Designing a nanobody against a DUF3791 domain-containing protein

The target is a DUF3791 domain-containing protein from the Terrabacteria group, and the chain shown may be just one domain of it. The site we are looking at is mostly helical, with a hydrophobic patch and charged residues beside it.

Target sequence: MVGNKQEVFDKDKLDFAIFCIENVAKKLNQNPRDTYDALTKKSNILMSYIIPSYDVLHTQGKEYITNDIISFMREKCVKV

Starting nanobody: QVQLVESGGGLVQAGGSLRLSCVVSGSISNIYYMGWYRQAPGKQRELVAAISDFGFTFYVDSVKGRFTISKDNAKKTVYLQMNSLKPEDTADYFCNLRLRGGGWQDVWGQGTQVTVSS

The two are predicted to dock like this:
Amino acid sequence: MVGNKQEVFDKDKLDFAIFCIENVAKKLNQNPRDTYDALTKKSNILMSYIIPSYDVLHTQGKEYITNDIISFMREKCVKV
Amino acid sequence: QVQLVESGGGLVQAGGSLRLSCVVSGSISNIYYMGWYRQAPGKQRELVAAISDFGFTFYVDSVKGRFTISKDNAKKTVYLQMNSLKPEDTADYFCNLRLRGGGWQDVWGQGTQVTVSS
Repeated sequence: MVGNKQEVFDKDKLDFAIFCIENVAKKLNQNPRDTYDALTKKSNILMSYIIPSYDVLHTQGKEYITNDIISFMREKCVKV
Repeated sequence: QVQLVESGGGLVQAGGSLRLSCVVSGSISNIYYMGWYRQAPGKQRELVAAISDFGFTFYVDSVKGRFTISKDNAKKTVYLQMNSLKPEDTADYFCNLRLRGGGWQDVWGQGTQVTVSS
């Protein structure tokens, strides 16, 4: 997968961030704004875990990625 | 059927400011996010800033603190406020819509030139 050799800023990571937020929101039956707040304002999970893990996570299926992020949110005591 | 028209480019001295506008026409019901890209001569087009419907904003490190992306839904317009401009910001700036769908689709404007003189 590309990403770690891009000369242009990482459009793939932007796409991935929004993908993660929307799918976590759907799984938790929340609107995406609340999930975005949980991952960025009530925690730093988006920028400290999700984006840095792009090279590993983006190769996985939607269900795995979504469940992994929710598990991490619960481990960090972010209300879900 | 969606079209983008950029405006606001021009010649400005280093340290100056410009505000780019991108007007969206047509149906806009499937937008994933909107963004600004730039392309300097001989270089690849690169993402500068992006904004989603739920308030996520992103900036490339080289423009953080200097550029601000915003939108006005009533006017169907996306803005890029560029402050503290540097000669290295010289480029064609393109508005982008990233659309949802079976395959990811991009809509591009024709671009607006920004030239920053020293």

Numbering is sequential along each chain and follows no antibody scheme. Every structure here, and every gain, loss or lack of change, is computed rather than measured.

At the start, the binder's Tyr32 and Tyr33 in CDR1 lie against target Ile18, while its CDR2 phenylalanines cover nonpolar surface that includes Phe9, Leu14, Ile21 and Tyr36. In CDR3, Arg98, Arg100 and Asp106 pair with target Asp15, Glu22 and Lys11, respectively. We compare each mutant with the parent sequence, meaning the best design so far.

1. We begin in CDR1 with Y33R, and predicted affinity decreases. The binder's Tyr33 rests against target Leu14 and Ile18 and hydrogen-bonds to Asp15, whereas the mutant has no reliable pose. Arginine could in principle pair with that aspartate, but it probably cannot replace the ring on the hydrophobic surface.

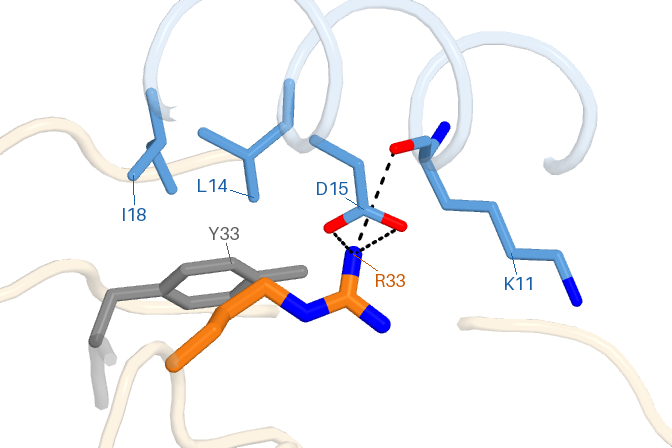
Y33R near target Lys11, Leu14, Asp15 and Ile18, with the old side chain in gray, the new one in orange and target residues in blue. Here and below, any dashes link polar atoms that lie close in one sampled model; the discussion ignores those that don't recur across predictions.

2. S52R, in CDR2, is disfavored by the calculation. The binder's Ser52 only grazes target Ile18, and with arginine the complex cannot be placed with confidence. A long, charged side chain may fit poorly so close to the hydrophobic patch.

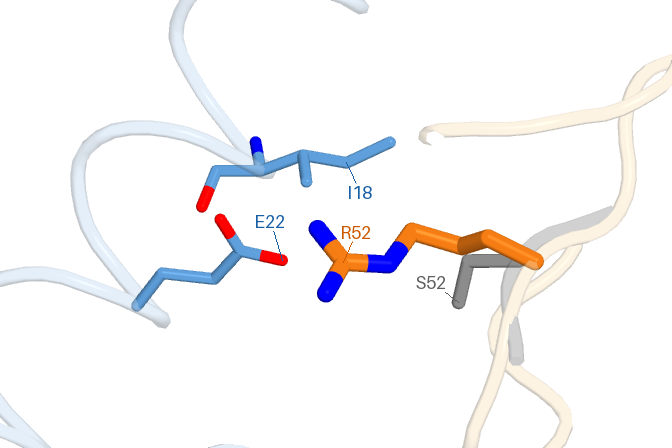
S52R laid onto the parent's pose, with target Ile18 and Glu22.

3. Now Y32W and Y33R in CDR1 come together with G55R and F56V in CDR2, and predicted affinity is lower. No dependable pose emerges. The set replaces three rings that touch target Ile18 and puts arginine where glycine brushes target Tyr36. Y33R is already disfavored alone, but we cannot apportion the loss here.

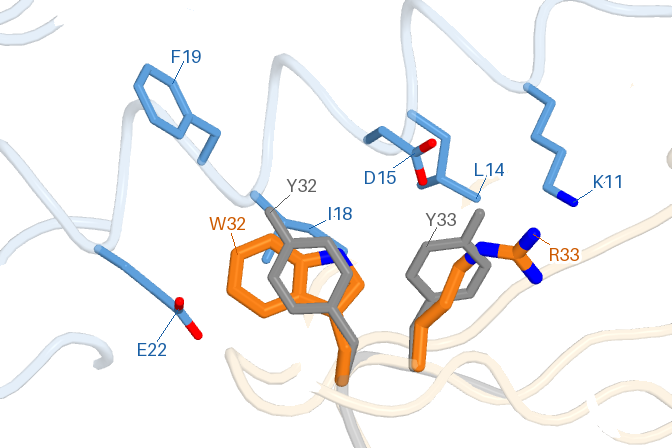
Y32W and Y33R laid onto the parent's pose, with target Lys11, Leu14, Asp15, Ile18, Phe19 and Glu22.

4. Y33T is predicted to impair binding, and the binder's placement becomes uncertain. Threonine keeps a hydroxyl, but is probably too short to cover target Leu14 and Ile18 while reaching Asp15. Both replacements at this position suggest that tyrosine's combination of ring and polar tip matters.

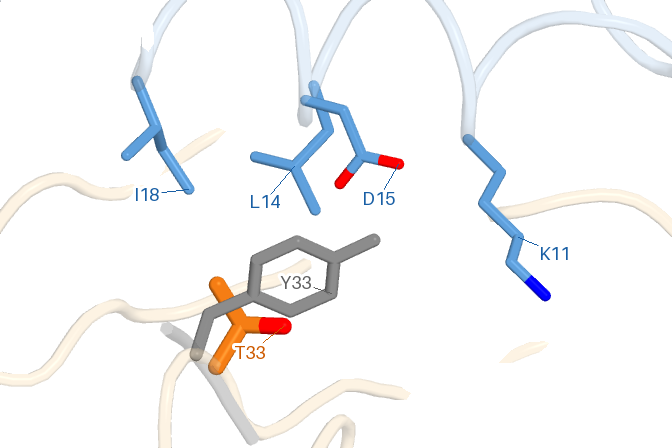
Y33T beside target Lys11, Leu14, Asp15 and Ile18.

5. In CDR3, R100Q leaves predicted affinity about the same. The salt bridge to target Glu22 disappears, and glutamine finds no lasting partner. The pose shifts: binder Phe54 leaves target Ile18, Ile21 and Tyr36, while binder Tyr33, Phe56 and Phe58 gain packing on Asp15, Pro32 and Leu14, respectively. These changes may offset one another. The parent sequence keeps Arg100.

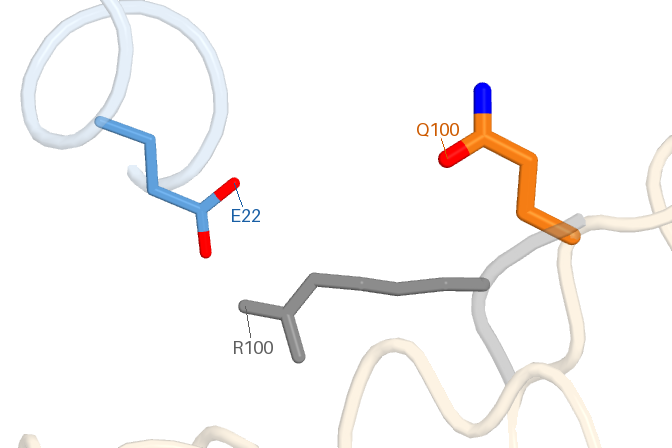
R100Q with target Glu22.

6. Y32R is predicted to be harmless, though no improvement. The binder's Tyr32 hydrogen-bonds to the backbone of target Asp15 and Phe19. Arginine gives up those bonds, still touches Ile18, and forms a salt bridge with target Glu22. It looks like an even trade of polar interactions, and the tyrosine stays.

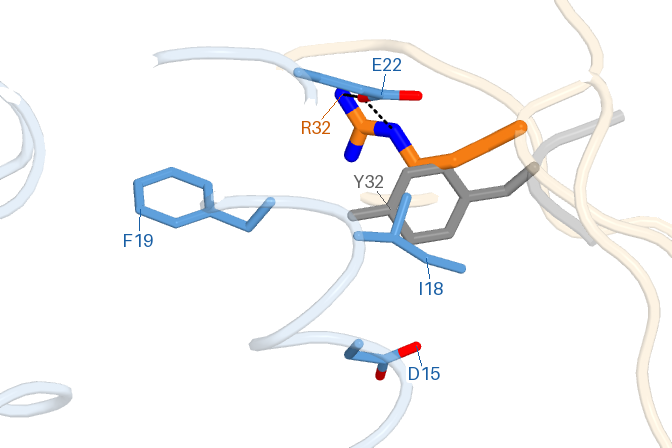
Y32R among target Asp15, Ile18, Phe19 and Glu22.

7. With T57P in CDR2, predicted affinity increases. Threonine hardly reaches target Tyr36, whereas proline packs against it and makes a backbone hydrogen bond to it. Proline restricts the backbone and may hold it in a suitable shape. Its neighbors rearrange too: binder Phe56 moves from target Leu14 and Ala17 to Pro32 and Arg33, and binder Phe58 picks up Leu14. This mutant becomes the parent sequence.

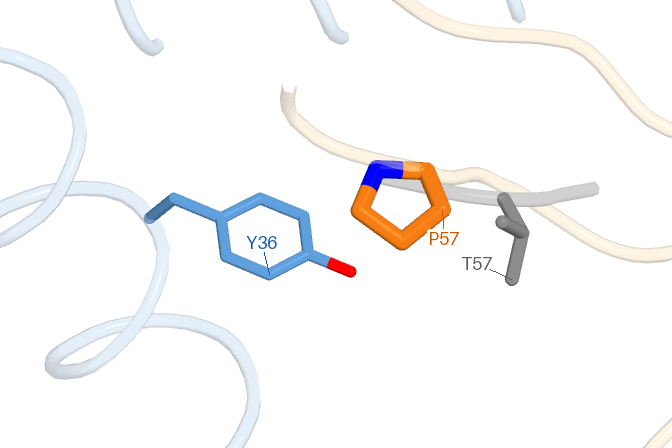
T57P beside target Tyr36.

8. D106E, in CDR3, is favored by the calculation. Both acids form a salt bridge with target Lys11, so glutamate's extra methylene may simply allow better geometry. A hydrogen bond also appears between the binder's framework Ser62 and target Glu7, which could contribute. We carry Glu106 forward.

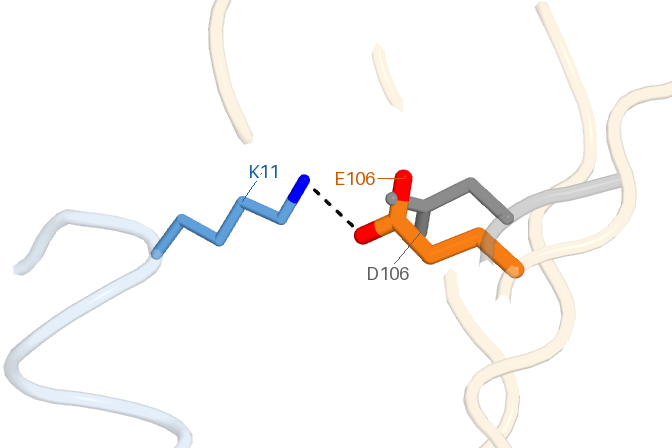
D106E with target Lys11.

9. At the same position, E106W lowers predicted affinity sharply. Tryptophan cannot make the salt bridge to target Lys11, and no trustworthy pose remains. The lost charge, the added bulk or both could be responsible.

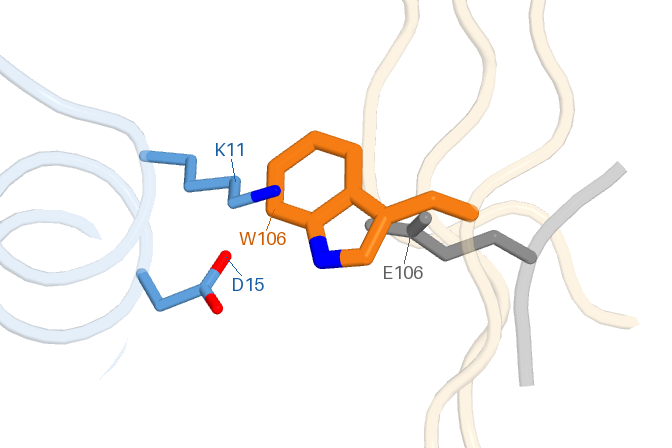
E106W near target Lys11 and Asp15.

10. Back in CDR2, F54I is predicted to be harmful. The binder's Phe54 lies against target Glu22 and Pro32. Isoleucine keeps only Pro32, and the nearby binder Phe56 loses its own contact with that proline. Hydrophobicity alone seems insufficient here, and the reach of the flat ring probably helps.

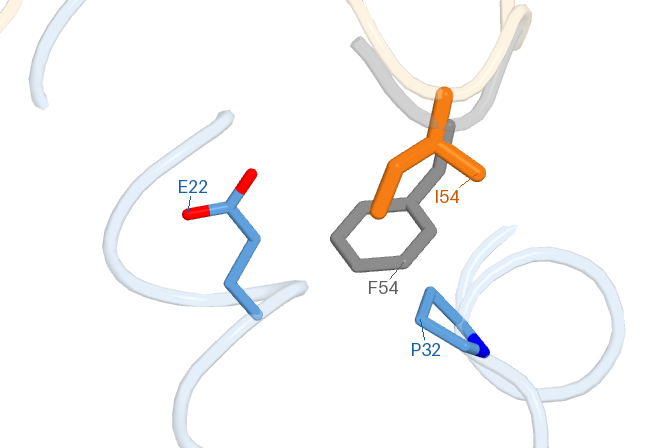
F54I with target Glu22 and Pro32.

11. F56Y is predicted to improve binding. The ring stays against target Ile21, Pro32, Arg33 and Tyr36 but leaves Ile18, and binder Phe54 loses contact with target Glu22. No hydrogen bond appears for the new hydroxyl, so the contacts do not explain the gain. Tyr56 enters the parent sequence.

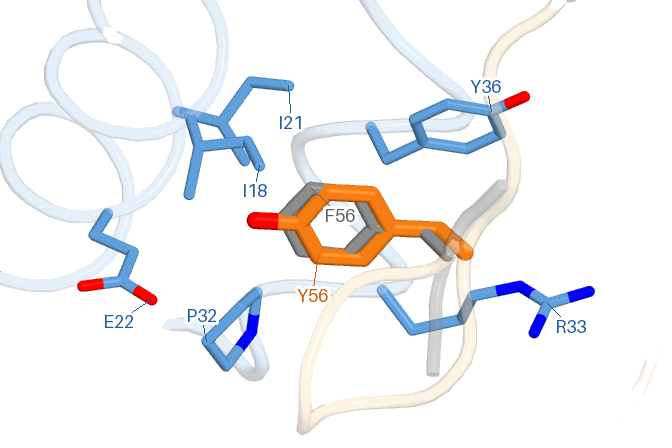
F56Y among target Ile18, Ile21, Glu22, Pro32, Arg33 and Tyr36.

12. F58Y makes the same chemical change two residues along, and predicted affinity is far lower. By now the binder's Phe58 is surrounded by target Phe9, Leu14, Ala17, Ile18, Ile21, Tyr36 and Leu46. With tyrosine, the calculation finds no convincing complex. This snug, nonpolar pocket probably offers the hydroxyl too little room or no suitable partner.

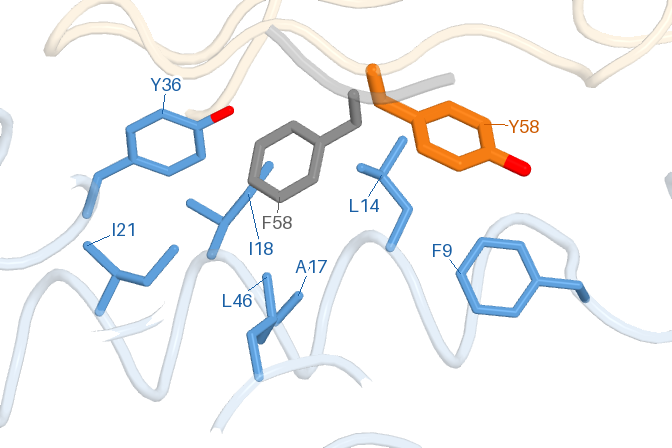
F58Y with target Phe9, Leu14, Ala17, Ile18, Ile21, Tyr36 and Leu46.

13. R98L, in CDR3, is strongly disfavored by the calculation. The binder's Arg98 forms a salt bridge with target Asp15, although it also sits near the positive Lys11. Leucine removes both the attraction and the possible repulsion, and the pose becomes unreliable. The salt bridge seems to matter more.

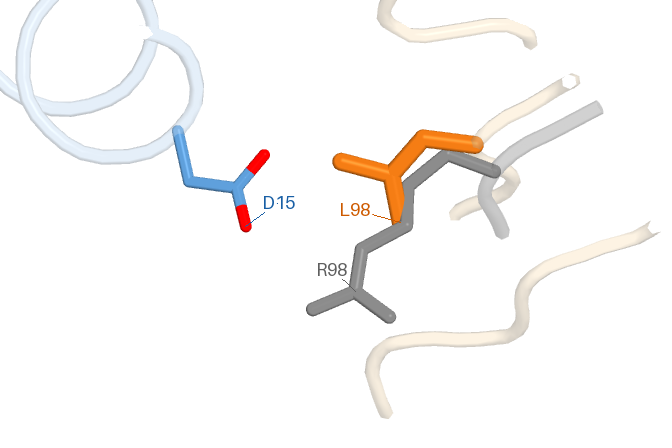
R98L beside target Asp15.

14. S52E is predicted to impair binding severely. Where serine lightly touches target Ile18, glutamate leaves us without a credible pose. Both a positive and a negative replacement are now disfavored, which suggests limited space or a cost of burying either charge.

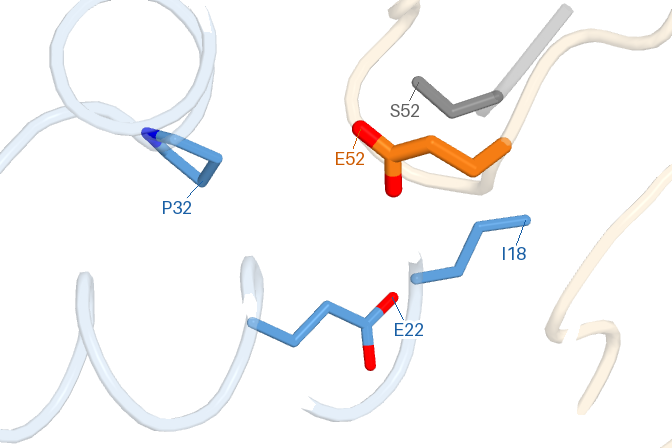
S52E near target Ile18, Glu22 and Pro32.

15. With P57G, predicted affinity decreases. Glycine keeps the backbone hydrogen bond to target Tyr36 but loses the packing against it, and binder Leu47 loses contact with target Asp10. Proline's advantage therefore seems to go beyond that bond, perhaps through its ring contact, its rigidity or both.

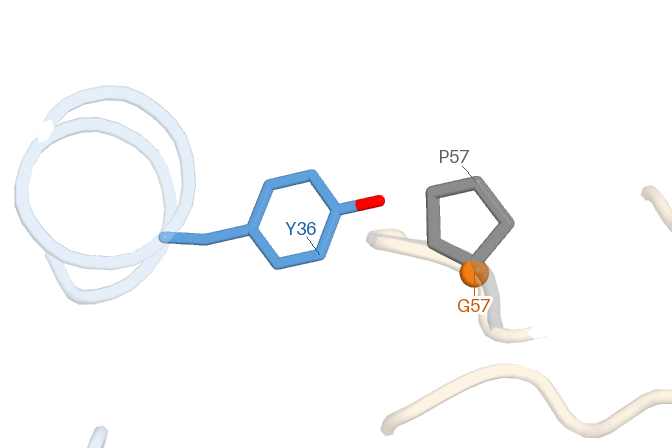
P57G beside target Tyr36.

16. Next come Y56L, P57T, R98F and E106D together, and predicted affinity is much lower. Of its predecessor's contacts, binder Leu56 keeps only target Tyr36, and binder Thr57 has no stable contact. Phe98 touches target Asp15 without a salt bridge, while Asp106 still pairs with target Lys11 but sits near the like-charged Asp15. The pose shifts, and binder Tyr32 loses its hydrogen bonds to the target backbone. Undoing two earlier gains and removing Arg98 could all contribute, but their effects are not separated.

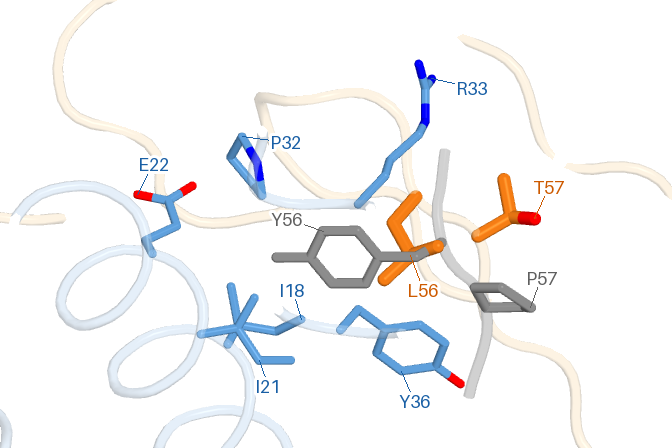
Y56L and P57T with target Ile18, Ile21, Glu22, Pro32, Arg33 and Tyr36.

17. Y56A in CDR2, combined with G101T, G102R and W104G in CDR3, is predicted to be helpful. The binder's Ala56 touches only target Tyr36. Positions 101 and 102 make no persistent contact before or after, and removing Trp104 costs its packing on target Asp15. Elsewhere, binder Ser52 settles against target Ile18 and binder Phe54 gains Ile21 and Glu22, while binder Phe58 loses Ala17. A smaller residue at 56 may let its neighbors approach, though no single substitution can take the credit. All four enter the parent sequence.

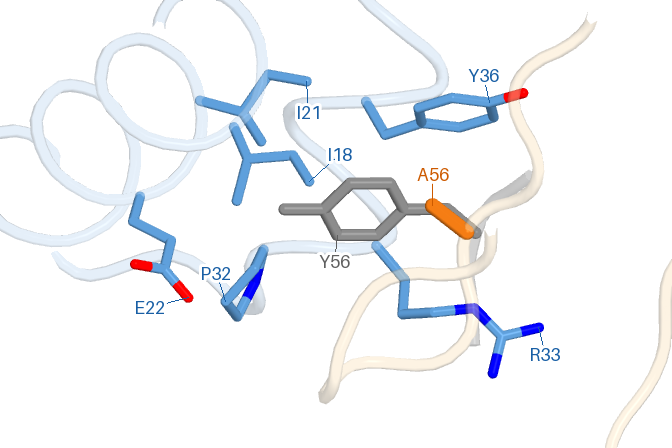
Y56A with target Ile18, Ile21, Glu22, Pro32, Arg33 and Tyr36.

18. A56F restores the original ring and is disfavored by the calculation. Phenylalanine adds target Ile18, Ile21, Pro32 and Arg33 to the Tyr36 contact. However, binder Phe54 loses Ile21, and binder Arg98 comes near the like charge of target Lys11. In this background the ring may compete with its neighbor, so more contacts at one position need not make a better interface. Ala56 stays.

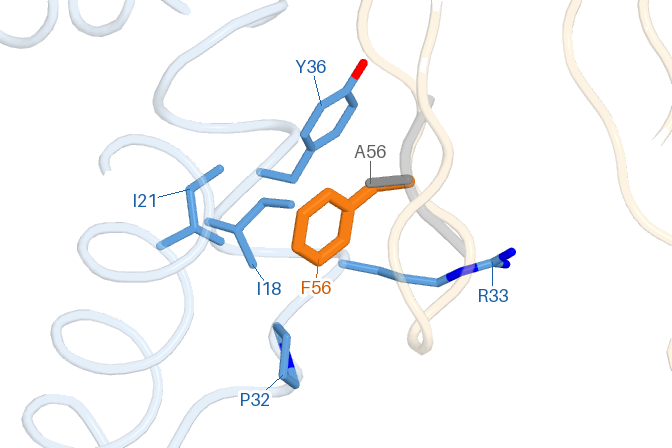
A56F among target Ile18, Ile21, Pro32, Arg33 and Tyr36.

The best design overall is mutant 17, whose predicted affinity is far higher than that of the starting nanobody and whose interface is modelled with confidence. Relative to the start, it carries F56A, T57P, G101T, G102R, W104G and D106E.

Final sequence: QVQLVESGGGLVQAGGSLRLSCVVSGSISNIYYMGWYRQAPGKQRELVAAISDFGAPFYVDSVKGRFTISKDNAKKTVYLQMNSLKPEDTADYFCNLRLRTRGGQEVWGQGTQVTVSS

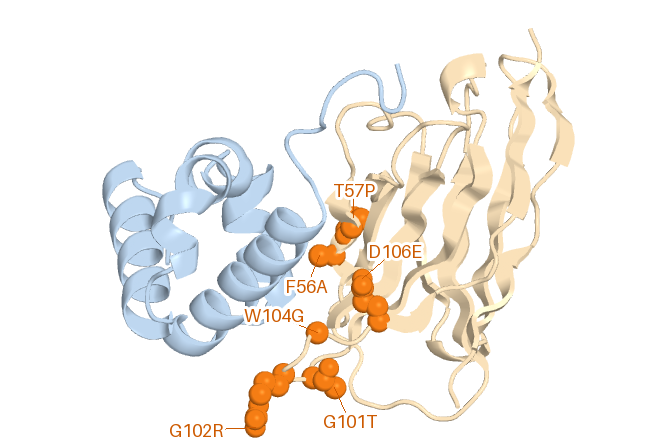
The whole final complex, with the target in pale blue, the binder in pale orange and the side chains that differ from the start as orange spheres.

So what does this target want from a binder? The predictions favor aromatic rings on its hydrophobic patch: binder Phe58 against target Phe9, Leu14, Ile18, Ile21 and Tyr36, binder Tyr33 over Leu14 and Ile18 with a hydrogen bond to Asp15, and binder Phe54 against Ile21, Glu22 and Pro32. Around those rings, they favor a small serine at 52 and a proline at 57 that meets target Tyr36. Position 56 has no simple size rule, since tyrosine beats phenylalanine in one background and alanine beats it in another.

Among the charges, the predictions favor binder Arg98 opposite target Asp15 and an acid at 106, preferably glutamate, opposite target Lys11. Binder positions 32 and 100 appear more forgiving, accepting arginine and glutamine, respectively. The changes to avoid, as computed, are losing the ring at 33 or 54 and putting glycine at 57. The largest predicted penalties from single substitutions come from a hydroxyl on the ring at 58, glutamate at 52, where arginine is also disfavored, and hydrophobic replacements for the charges at 98 and 106.